# Holding on to a charged, loop-rich surface: a minibinder for pyridoxal phosphate homeostasis protein

## The target and its site

Our target was the pyridoxal phosphate homeostasis protein from the Terrabacteria group, a member of a family that helps cells manage the active form of vitamin B6. Everything here, from the structures to the effects on binding, was computed; nothing was measured.

Target sequence: MSIADQVKRIKQELQGQIIVAATKYVEADRIRELVSAGINDVGENRVQDLIRKQDQLSDLSLRWHFIGSLQSNKVKLIVNRIDFLHSLDRVSLAQAIQQYRENKPLDCFIEVHIAQESTKSGLPCEETSDFIRNLAEYDKIRVVGLMGMATLTNELDQIGGEFQCLLKLRDDIQARHWQHAPCQFLSMGMSNDYRIALEHGATHLRLGSVLFRNGG

The binder was a minibinder of 67 residues, with helices 1 and 3 supplying most of the contacts.

Starting design: MSRSPSDDLEDQFEAQAFKGYSLEDLKRMLRELARRATPEQRREYESKLRQDEAYLREEAEDAAAAS

Predicted starting complex, target first:
């Protein structure tokens, strides 16, 4: 099954949600196949890979997303190369963006820790609203939504509950009508759980293996 | 339609790769692959994890140089 067939199949499940192709393990020639199939949002996890692939694909009009953890000391290398950051979760990262972003604000998703697994990334749900409020002084950051990753489990109700928590938090922040934080979007759902994420209001799906898997 | 057990393992591996890992996490993931993966899957996933390990080492070196 070609990449084009996989894209068509998945789009039949969607009602206008954005597919952000997670390209961590694929190279430019496979990304060109995605673009020919109508995917224009590409997500990279590693700074040097994003730079290299963007340069290789400079003839194409793509929206570049950074979807991995971003070290503050590497912000200056990519902050003017990306259209979206999905992993904003701390003040030191916000300060680096403010320092190095040129021109219009960077569209950012705030990463919220919604899973039960221990991880070093993502804000606690209860700290997220205050963090976003305090970003009002950062004129180089526009909070366009929230990002979350559910627990890796076969318990579908748990996954749904975690996504529902993120949706509720997004609605609460959106209702504050902060000028710097329209907070319209939800980046949630990966190859293993995107169908559940769709049921709970996902607007952006981060899909890798389900797009690139041939023969099955 | 339905996903095979092989497709489920691939999707689970991807989900963990996006959460990020420590070197301890990489060691745990390699043990889990040894129990759950076919030999072909194991070679593929071990190759991906070695790329991630190289990236993590490079990031630690870059962080140390910046301090």
């Amino acid at each position: 099954m070609s990449i084009a067939d996989q894209v068509k199949r998945i789009k039949q499940e969607l009602q206008g949600q954005i597919i952000v192709a997670a390209t961590k393990y694929v190279e430019a020639d496979r990304i060109r196949e995605l673009v020919s199939a109508g995917i224009n949002d590409v997500g990279e996890n590693r700074v040097q890979d994003l730079i290299r692939k963007q340069d290789q694909l400079s003839d194409l009009s793509l929206r570049w997303h950074f979807i991995g953890s971003l070290q503050s000391n590497k912000v200056k290398l990519i902050v003017n190369r990306i259209d979206f950051l999905h992993s904003l979760d701390r003040v030191s990262l916000a300060q680096a963006i403010q320092q190095y972003r040129e021109n219009k604000p960077l569209d950012c998703f705030i990463e919220v820790h919604i899973a039960q697994e221990s991880t070093k990334s993502g804000l606690p749900c209860e700290e997220t609203s205050d963090f976003i409020r305090n970003l009002a002084e950062y004129d180089k950051i526009r909070v366009v939504g929230l990002m979350g990753m559910a627990t890796l489990t076969n318990e579908l109700d748990q996954i749904g509950g975690e996504f529902q928590c993120l949706l509720k938090l997004r609605d609460d922040i959106q209702a504050r009508h902060w000028q710097h934080a329209p907070c319209q979007f939800l980046s949630m759902g990966m190859s293993n759980d995107y169908r559940i994420a769709l049921e709970h209001g996902a607007t952006h799906l981060r899909l890798g293996s389900v797009l690139f898997r041939n023969g099955g | 339609m339905s996903r095979s057990p092989s497709d489920d393992l691939e999707d689970q591996f991807e989900a963990q790769a996006f959460k990020g890992y420590s070197l301890e996490d990489l060691k745990r993931m390699l043990r889990e692959l040894a129990r759950r993966a076919t030999p072909e899957q194991r070679r593929e996933y071990e190759s991906k994890l070695r790329q991630d390990e190289a990236y993590l080492r490079e990031e630690a070196e870059d962080a140390a140089a910046a301090s």

The site was built largely from loops. At one end lay the target's Ser191, Asn192, Ser209 and Arg213. In the middle, Ala22, Asn45, Ile67, Met149 and Met190 formed a mostly nonpolar patch. Beyond it came Lys24, Tyr25 and Arg46, then Gln71 and Lys74. Each candidate below carried one or more mutations and was compared with the parent, the best design so far.

## The nonpolar patch and the Arg213 end

The first candidate combined Glu10 to Ser, Phe18 to Asn, Lys19 to Pro and Tyr55 to Lys. In the parent, Glu10 paired with the target's Arg213, and Phe18 sat against Ala22, Asn45 and Met190. Lys19 formed a salt bridge with Glu117, and Tyr55 lay against Arg46. The result was a large predicted loss, and the parent stayed. The model could not place this candidate with confidence, so there were no new contacts to read. One plausible reason is that Lys55 brought positive charge to the target's Arg46, but four mutations at once leave the blame unassigned.

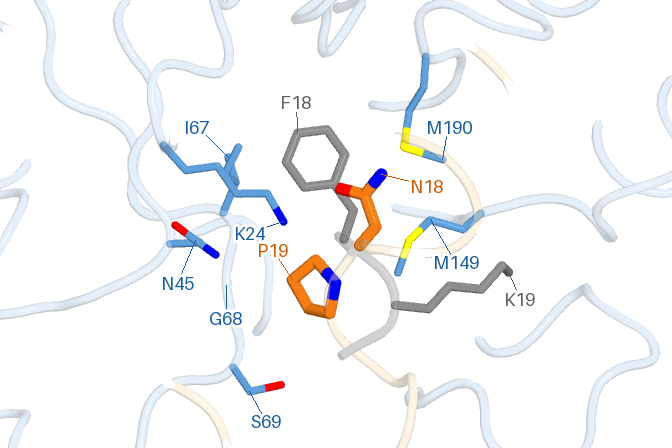
Close-up of Phe18 to Asn and Lys19 to Pro, with the old side chains in gray, the new ones in orange and target residues including Asn45, Ile67, Met149 and Met190 in blue. Dashes in these pictures mark polar contacts in a single prediction; the text goes by what most predictions agree on, which may be fewer bonds.

Next came a single mutation on helix 1, Asp11 to Asn. Asp11 touched the target's Ser191 and Asn192, hydrogen-bonded to Ser209 and formed a salt bridge with Arg213. The candidate underperformed the parent in silico and was set aside. Asn11 kept only its contact with Asn192. Asn is nearly the same size as Asp but neutral, so the lost charge pairing with Arg213 probably mattered.

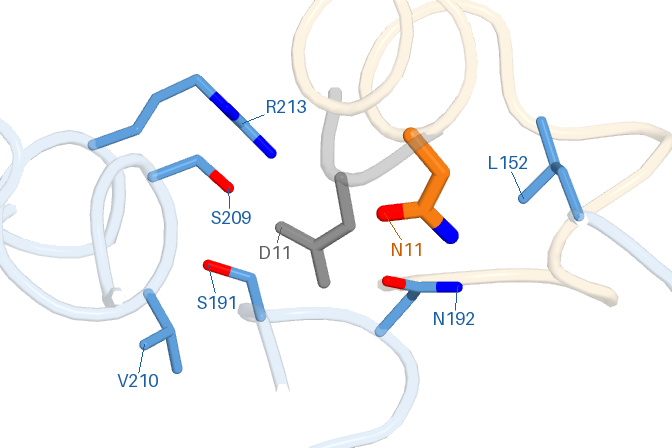
Close-up of Asp11 to Asn, with the target's Ser191, Asn192, Ser209 and Arg213.

Phe18 to Gly was then tried alone. As before, the parent's ring rested on the target's Ala22, Asn45 and Met190. Predicted affinity was far lower, and the parent was kept. Again no trustworthy pose emerged. Gly has no side chain to cover the nonpolar patch, which is the likeliest explanation.

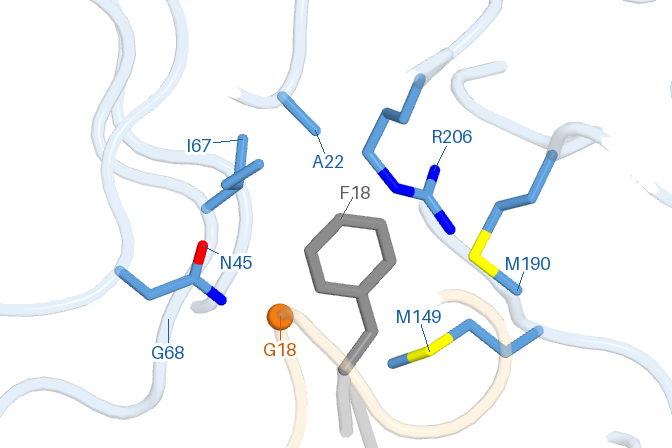
Close-up of Phe18 to Gly, with the target's Ala22, Asn45, Ile67, Met149 and Met190.

Another candidate joined Arg3 to Val, Asp7 to Glu and Ala15 to Glu. Arg3 and Ala15 had made only glancing contacts, while Asp7 held a salt bridge with the target's Arg213. The set was predicted to weaken binding, so the parent remained. Glu7 preserved the Arg213 pairing, and Glu15 gained a salt bridge with Lys120. But Glu15 also sat near the target's Asp193, a likely repulsion, and the binder's Glu10 and Lys19 lost their salt bridges. Which mutation did the harm is unresolved.

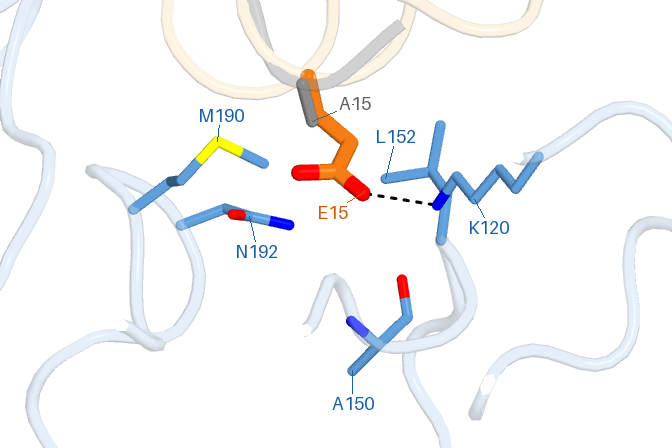
Close-up of Ala15 to Glu, with the target's Lys120, Leu152, Met190 and Asn192.

## Around Tyr25 and the neighboring charges

On helix 3, consider Lys48 to Arg. Lys48 lay against the target's Tyr25. This candidate outperformed the parent in silico and became the new parent. Arg48 touched the same ring, so the contact list alone doesn't explain the gain. Arg's flat, charged end group may simply suit an aromatic ring better than Lys's does.

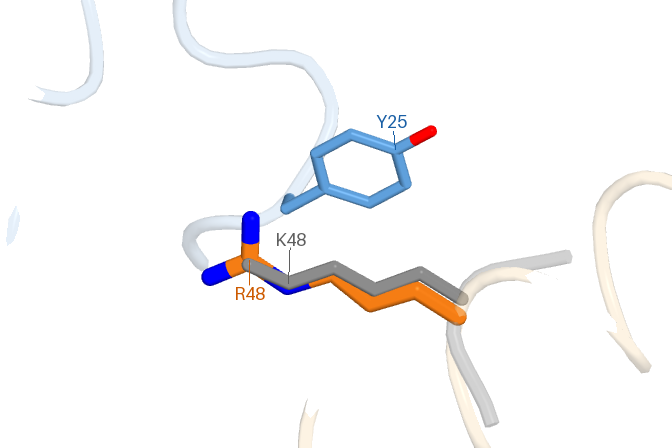
Close-up of Lys48 to Arg, with the target's Tyr25.

One helical turn along was Asp52 to Tyr. Asp52 made salt bridges with the target's Lys24 and Arg46 and a hydrogen bond to Tyr25. The mutation brought a large predicted loss, and the parent held its place. No dependable pose was found. Tyr is bulkier and carries no negative charge to answer Lys24 and Arg46, which probably accounts for much of the damage.

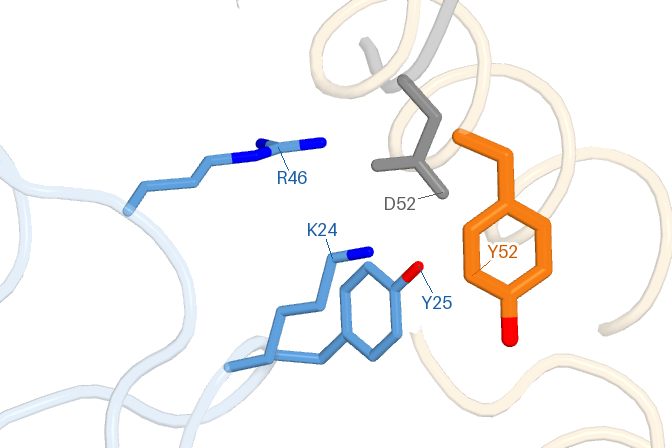
Close-up of Asp52 to Tyr, laid onto the earlier design's pose, with the target's Lys24, Tyr25 and Arg46.

Back on helix 1, Glu10 to Gln altered a residue whose contact in this parent was a salt bridge with the target's Arg213. Predicted affinity was lower, and the mutation was not carried forward. Gln10 still rested against Ser209 and Arg213. What it lacked was the negative charge, so touching Arg213 seems to have been a poor substitute for pairing with it.

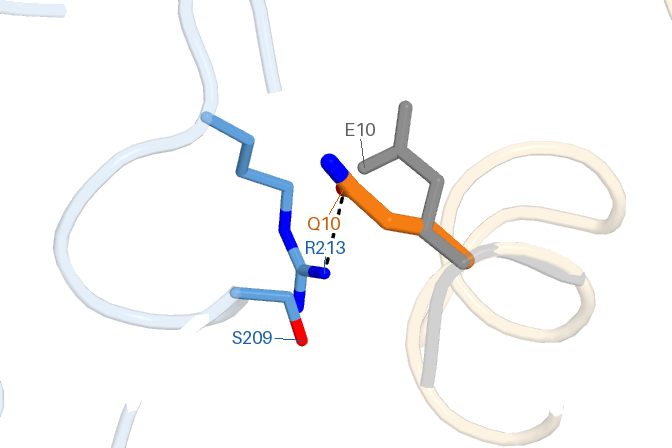
Close-up of Glu10 to Gln, with the target's Ser209 and Arg213.

A triple candidate followed: Arg3 to Val, Asp11 to Gln and Glu14 to Asp. Arg3 hydrogen-bonded to the backbone of the target's Asn192, and Asp11 made its usual bridge to Arg213. Glu14 had a dense set of hydrogen bonds to Ser191, Gly208 and Ser209. Together the mutations gave a far lower predicted affinity, leaving the parent in place. Gln11 lost the charge pairing, Val3 lost its contact, and Asp14 reached only Ser209. Asp is one carbon shorter than Glu, which may explain its reduced reach, though the three effects can't be separated.

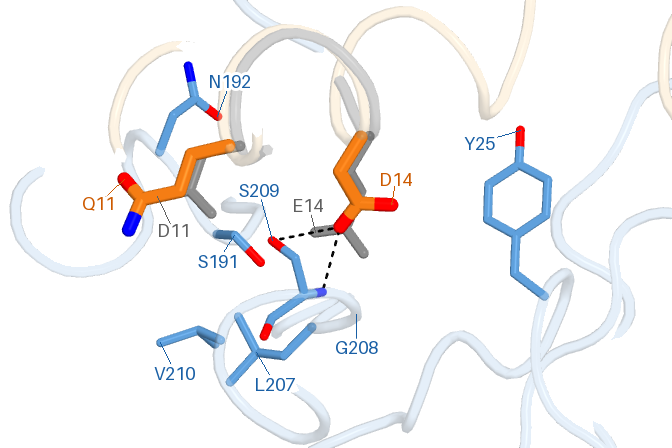
Close-up of Asp11 to Gln and Glu14 to Asp, with the target's Ser191, Asn192, Gly208 and Ser209.

Position 48 then returned with Arg48 to Met, replacing the side chain that now covered the target's Tyr25. This was a predicted loss, and Arg48 stayed. Met48 touched Tyr25 too, and the binder's Glu10 and Gln16 even picked up contacts. Contact counting would have misled us here; the missing charged, flat group is the likelier cause.

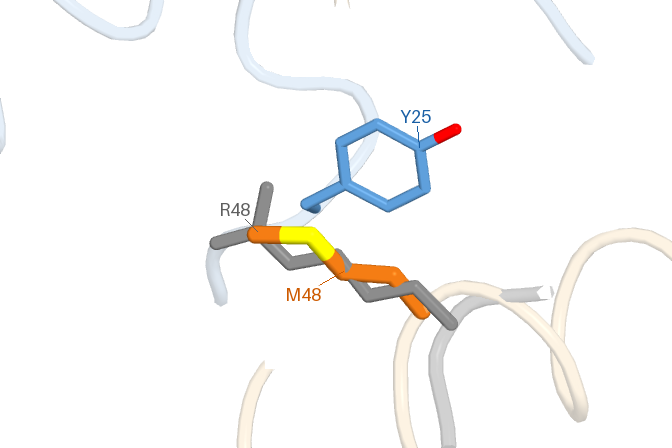
Close-up of Arg48 to Met, with the target's Tyr25.

## The serine loop and the middle of the interface

Glu14 to Leu tested the serine loop on its own. Glu14 hydrogen-bonded to the side chains of the target's Ser191 and Ser209 and to the backbone of Gly208 and Ser209. The candidate fell far behind the parent in silico and was dropped. The model gave no reliable placement. Leu cannot form those hydrogen bonds, a sufficient reason on plain chemistry.

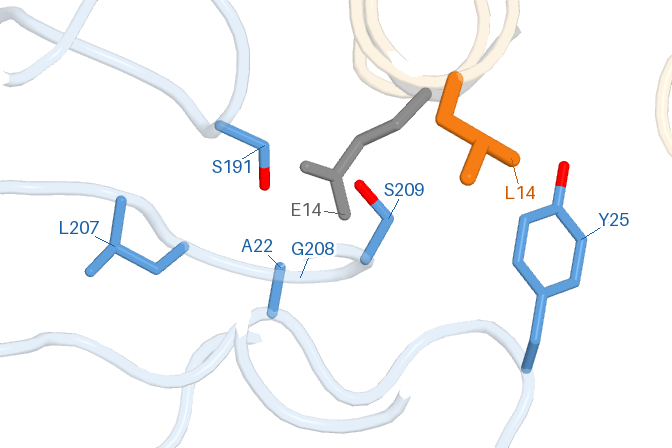
Close-up of Glu14 to Leu, with the target's Ser191, Gly208 and Ser209.

The following candidate held four mutations: Glu10 to Thr, Phe18 to Met, Lys19 to Arg and Gln51 to Glu. Glu10 paired with the target's Arg213, Phe18 covered the nonpolar patch, Lys19 bridged to Glu117, and Gln51 just grazed Arg46. The group was predicted to weaken binding, and the parent survived. Arg19 reproduced every Lys19 contact, and Met18 still met Asn45, Ile67 and Met190. Thr10, short and uncharged, lost the Arg213 bridge, a possible cause but not an isolated one.

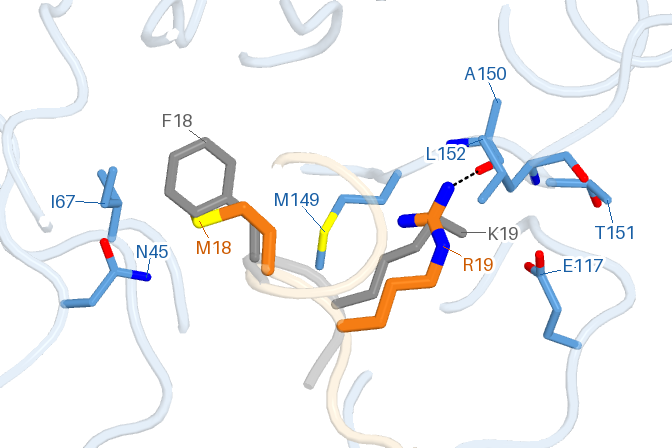
Close-up of Phe18 to Met and Lys19 to Arg, with the target's Asn45, Ile67, Glu117 and Met149.

Then came Asp11 to Gln, Glu14 to His and Tyr55 to Ala. The first two residues served the target's Arg213 and serine loop, while Tyr55 lay against Arg46. Predicted binding dropped sharply, so the parent was unchanged. No pose could be trusted. Two acidic side chains had gone from a region containing Arg213, which may have contributed, but the three mutations were never separated.

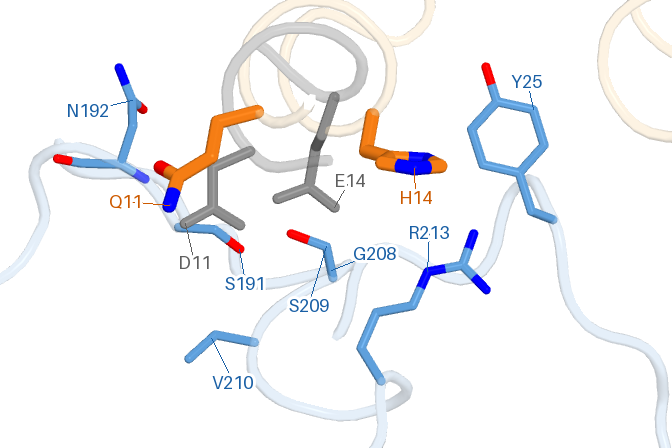
Close-up of Asp11 to Gln and Glu14 to His, with the target's Ser191, Asn192, Ser209 and Arg213.

Arg3 to Tyr, Asp7 to Glu and Arg48 to Val made up another trio. Arg3 reached the target's Asn192, Asp7 bridged to Arg213, and Arg48 covered Tyr25. The trio suffered a large predicted loss and was not adopted. The whole binder shifted in the model: Tyr3 and Glu7 lost steady contact, while Val48 touched Lys24 and Tyr25. The lost Asp7 pairing fits the outcome, but with a moved pose, no single mutation can be blamed.

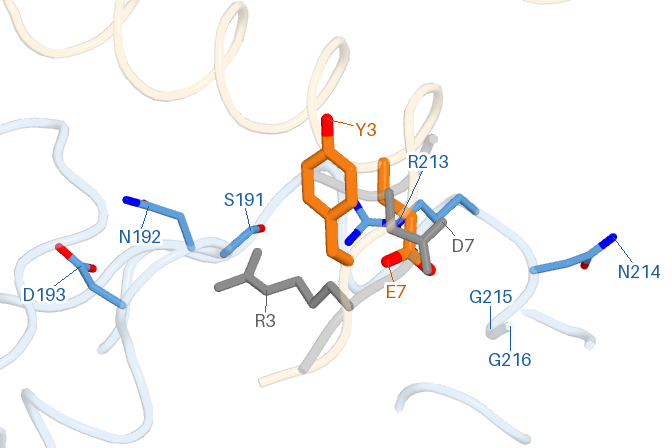
Close-up of Arg3 to Tyr and Asp7 to Glu, with the target's Ser191, Asn192, Asp193 and Arg213.

Next, Phe18 to Gln, Lys19 to Leu and Glu59 to Gly arrived together. Besides the familiar contacts of Phe18 and Lys19, Glu59 formed a salt bridge with the target's Lys74. Predicted affinity was much lower, and the parent stood. Gln18 gained a hydrogen bond to Asn45, but Leu19 kept only Met149, and Gly59 merely brushed its neighbors. Two salt bridges disappeared with the charged side chains, a reasonable if partial explanation.

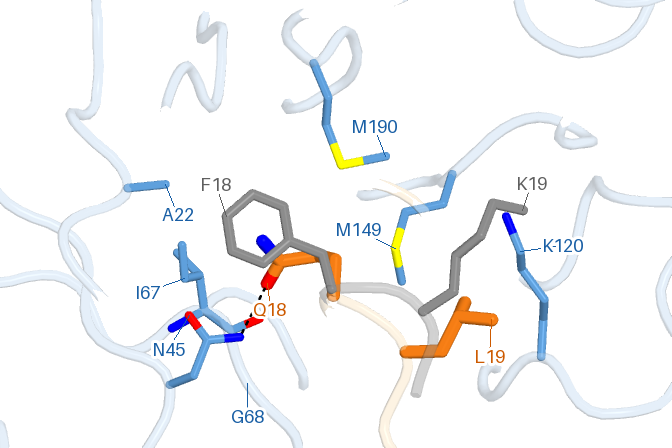
Close-up of Phe18 to Gln and Lys19 to Leu, with the target's Ala22, Asn45, Met149 and Met190.

## The middle again, and the residues behind it

Three mutations now reappeared, Phe18 to Met, Lys19 to Arg and Gln51 to Glu, this time with Gln16 to Val. Gln16 had barely met the target's Leu152; the other three had the roles already described. The set was predicted to strengthen binding and became the new parent. Met18 touched Lys24 and Met190, Arg19 kept all the Lys19 contacts, and Glu51 formed a salt bridge with Arg46. That new charge pairing may have helped. The earlier losing set had Thr10 in place of Val16, so the company a mutation keeps clearly matters.

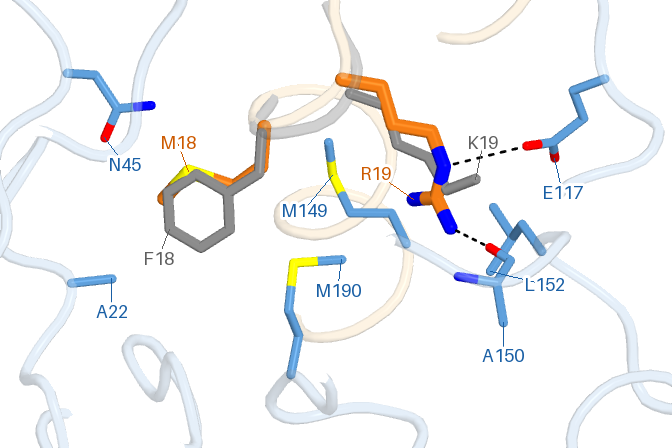
Close-up of Phe18 to Met and Lys19 to Arg, with the target's Ala22, Asn45, Glu117, Met149 and Met190.

Away from the interface, on helix 3, Glu44 to Leu, Tyr45 to Phe and Glu61 to Ala were combined. None of the old residues had steady contact with the target. Even so, the candidate showed a predicted gain and took over as parent. The new residues made no target contacts either. Elsewhere, Asp52 regained its packing against Tyr25, while Glu10 lost its bridge to Arg213. The contacts don't settle the cause; an effect on the binder's own fold is possible.

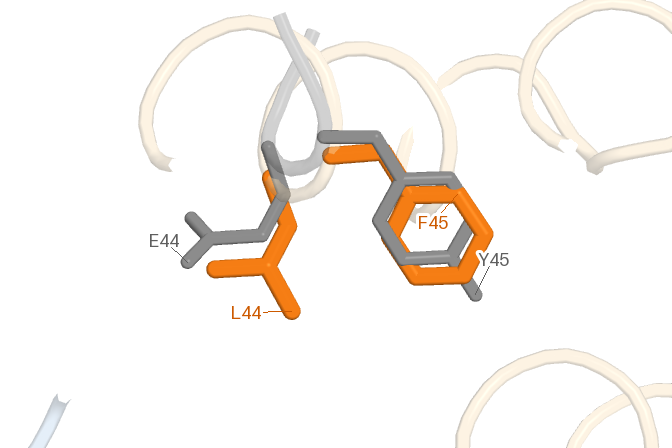
Close-up of Glu44 to Leu and Tyr45 to Phe, with no target residue close enough to be drawn.

Helix 2 offered Glu32 to Gln, at another position without target contact. Predicted affinity was essentially unchanged, so the parent was retained. Gln32 did not touch the target either, which fits the flat result.

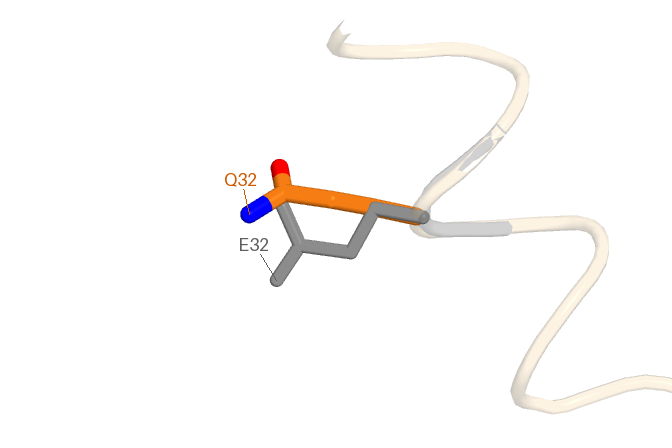
Close-up of Glu32 to Gln, with no target residue close enough to be drawn.

The last candidate carried Glu10 to Tyr, Arg19 to Gly, Leu26 to Ile and Arg48 to Tyr. Glu10 rested on the target's Ser209, Arg19 bridged to Glu117, Leu26 touched nothing on the target, and Arg48 covered Tyr25. It came out roughly level with the parent in silico and did not replace it. Gly19 lost the Glu117 bridge, and Asp7 lost Arg213, but Pro5 gained contacts with Asn154, Ile159 and Ile196. Tyr48 still met Tyr25, one aromatic ring against another. Gains and losses may have offset each other.

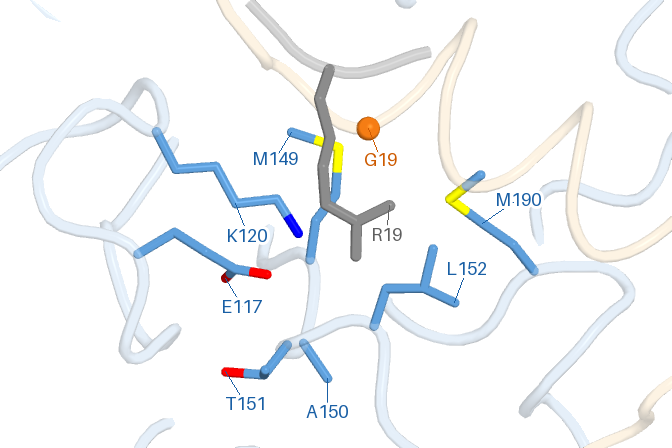
Close-up of Arg19 to Gly, with the target's Glu117, Lys120, Met149 and Ala150.

The best design overall was therefore the parent carrying Leu44, Phe45 and Ala61, predicted to bind far more strongly than the starting design.

Final design: MSRSPSDDLEDQFEAVAMRGYSLEDLKRMLRELARRATPEQRRLFESRLREDEAYLREEAADAAAAS

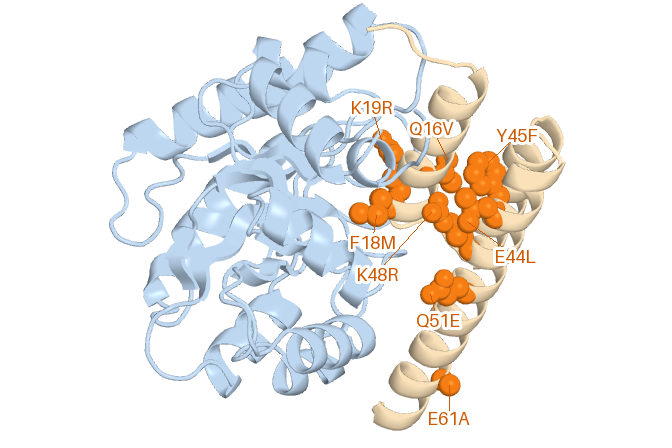
The whole final complex, with the target in pale blue, the binder in pale orange and the side chains that differ from the start as orange spheres.

## What this target wants from a binder

The predictions favor acidic side chains facing the target's basic residues. Asp11 and Asp52 have the clearest support, since single mutations to Asn and Tyr were each predicted to be costly. Glu14 also stands out: it should be long, acidic and able to hydrogen-bond with the serine loop, and Leu was a poor replacement. At position 10, Glu was favored over Gln, but the need looks conditional, because the final design lacks that salt bridge and a group containing Tyr10 came out level.

The middle favors a sizeable nonpolar side chain at position 18. Gly failed there alone, and Asn and Gln failed within groups; Met was workable in the right company. At position 48, Arg was favored over both Lys and Met against Tyr25, with Tyr a possible alternative. A long, positive side chain at position 19 suits Glu117, though the level result with Gly19 means it may not be essential.

Glu51, Glu59 and Asp62 pair with the target's Arg46 and Lys74 in the final model, but none was tested alone. What to avoid, then, is neutralizing the acids at 11, 14 and 52 or emptying the nonpolar center. And residues with no target contact still deserve attention: changing three of them together brought a predicted gain that the interface alone could not explain.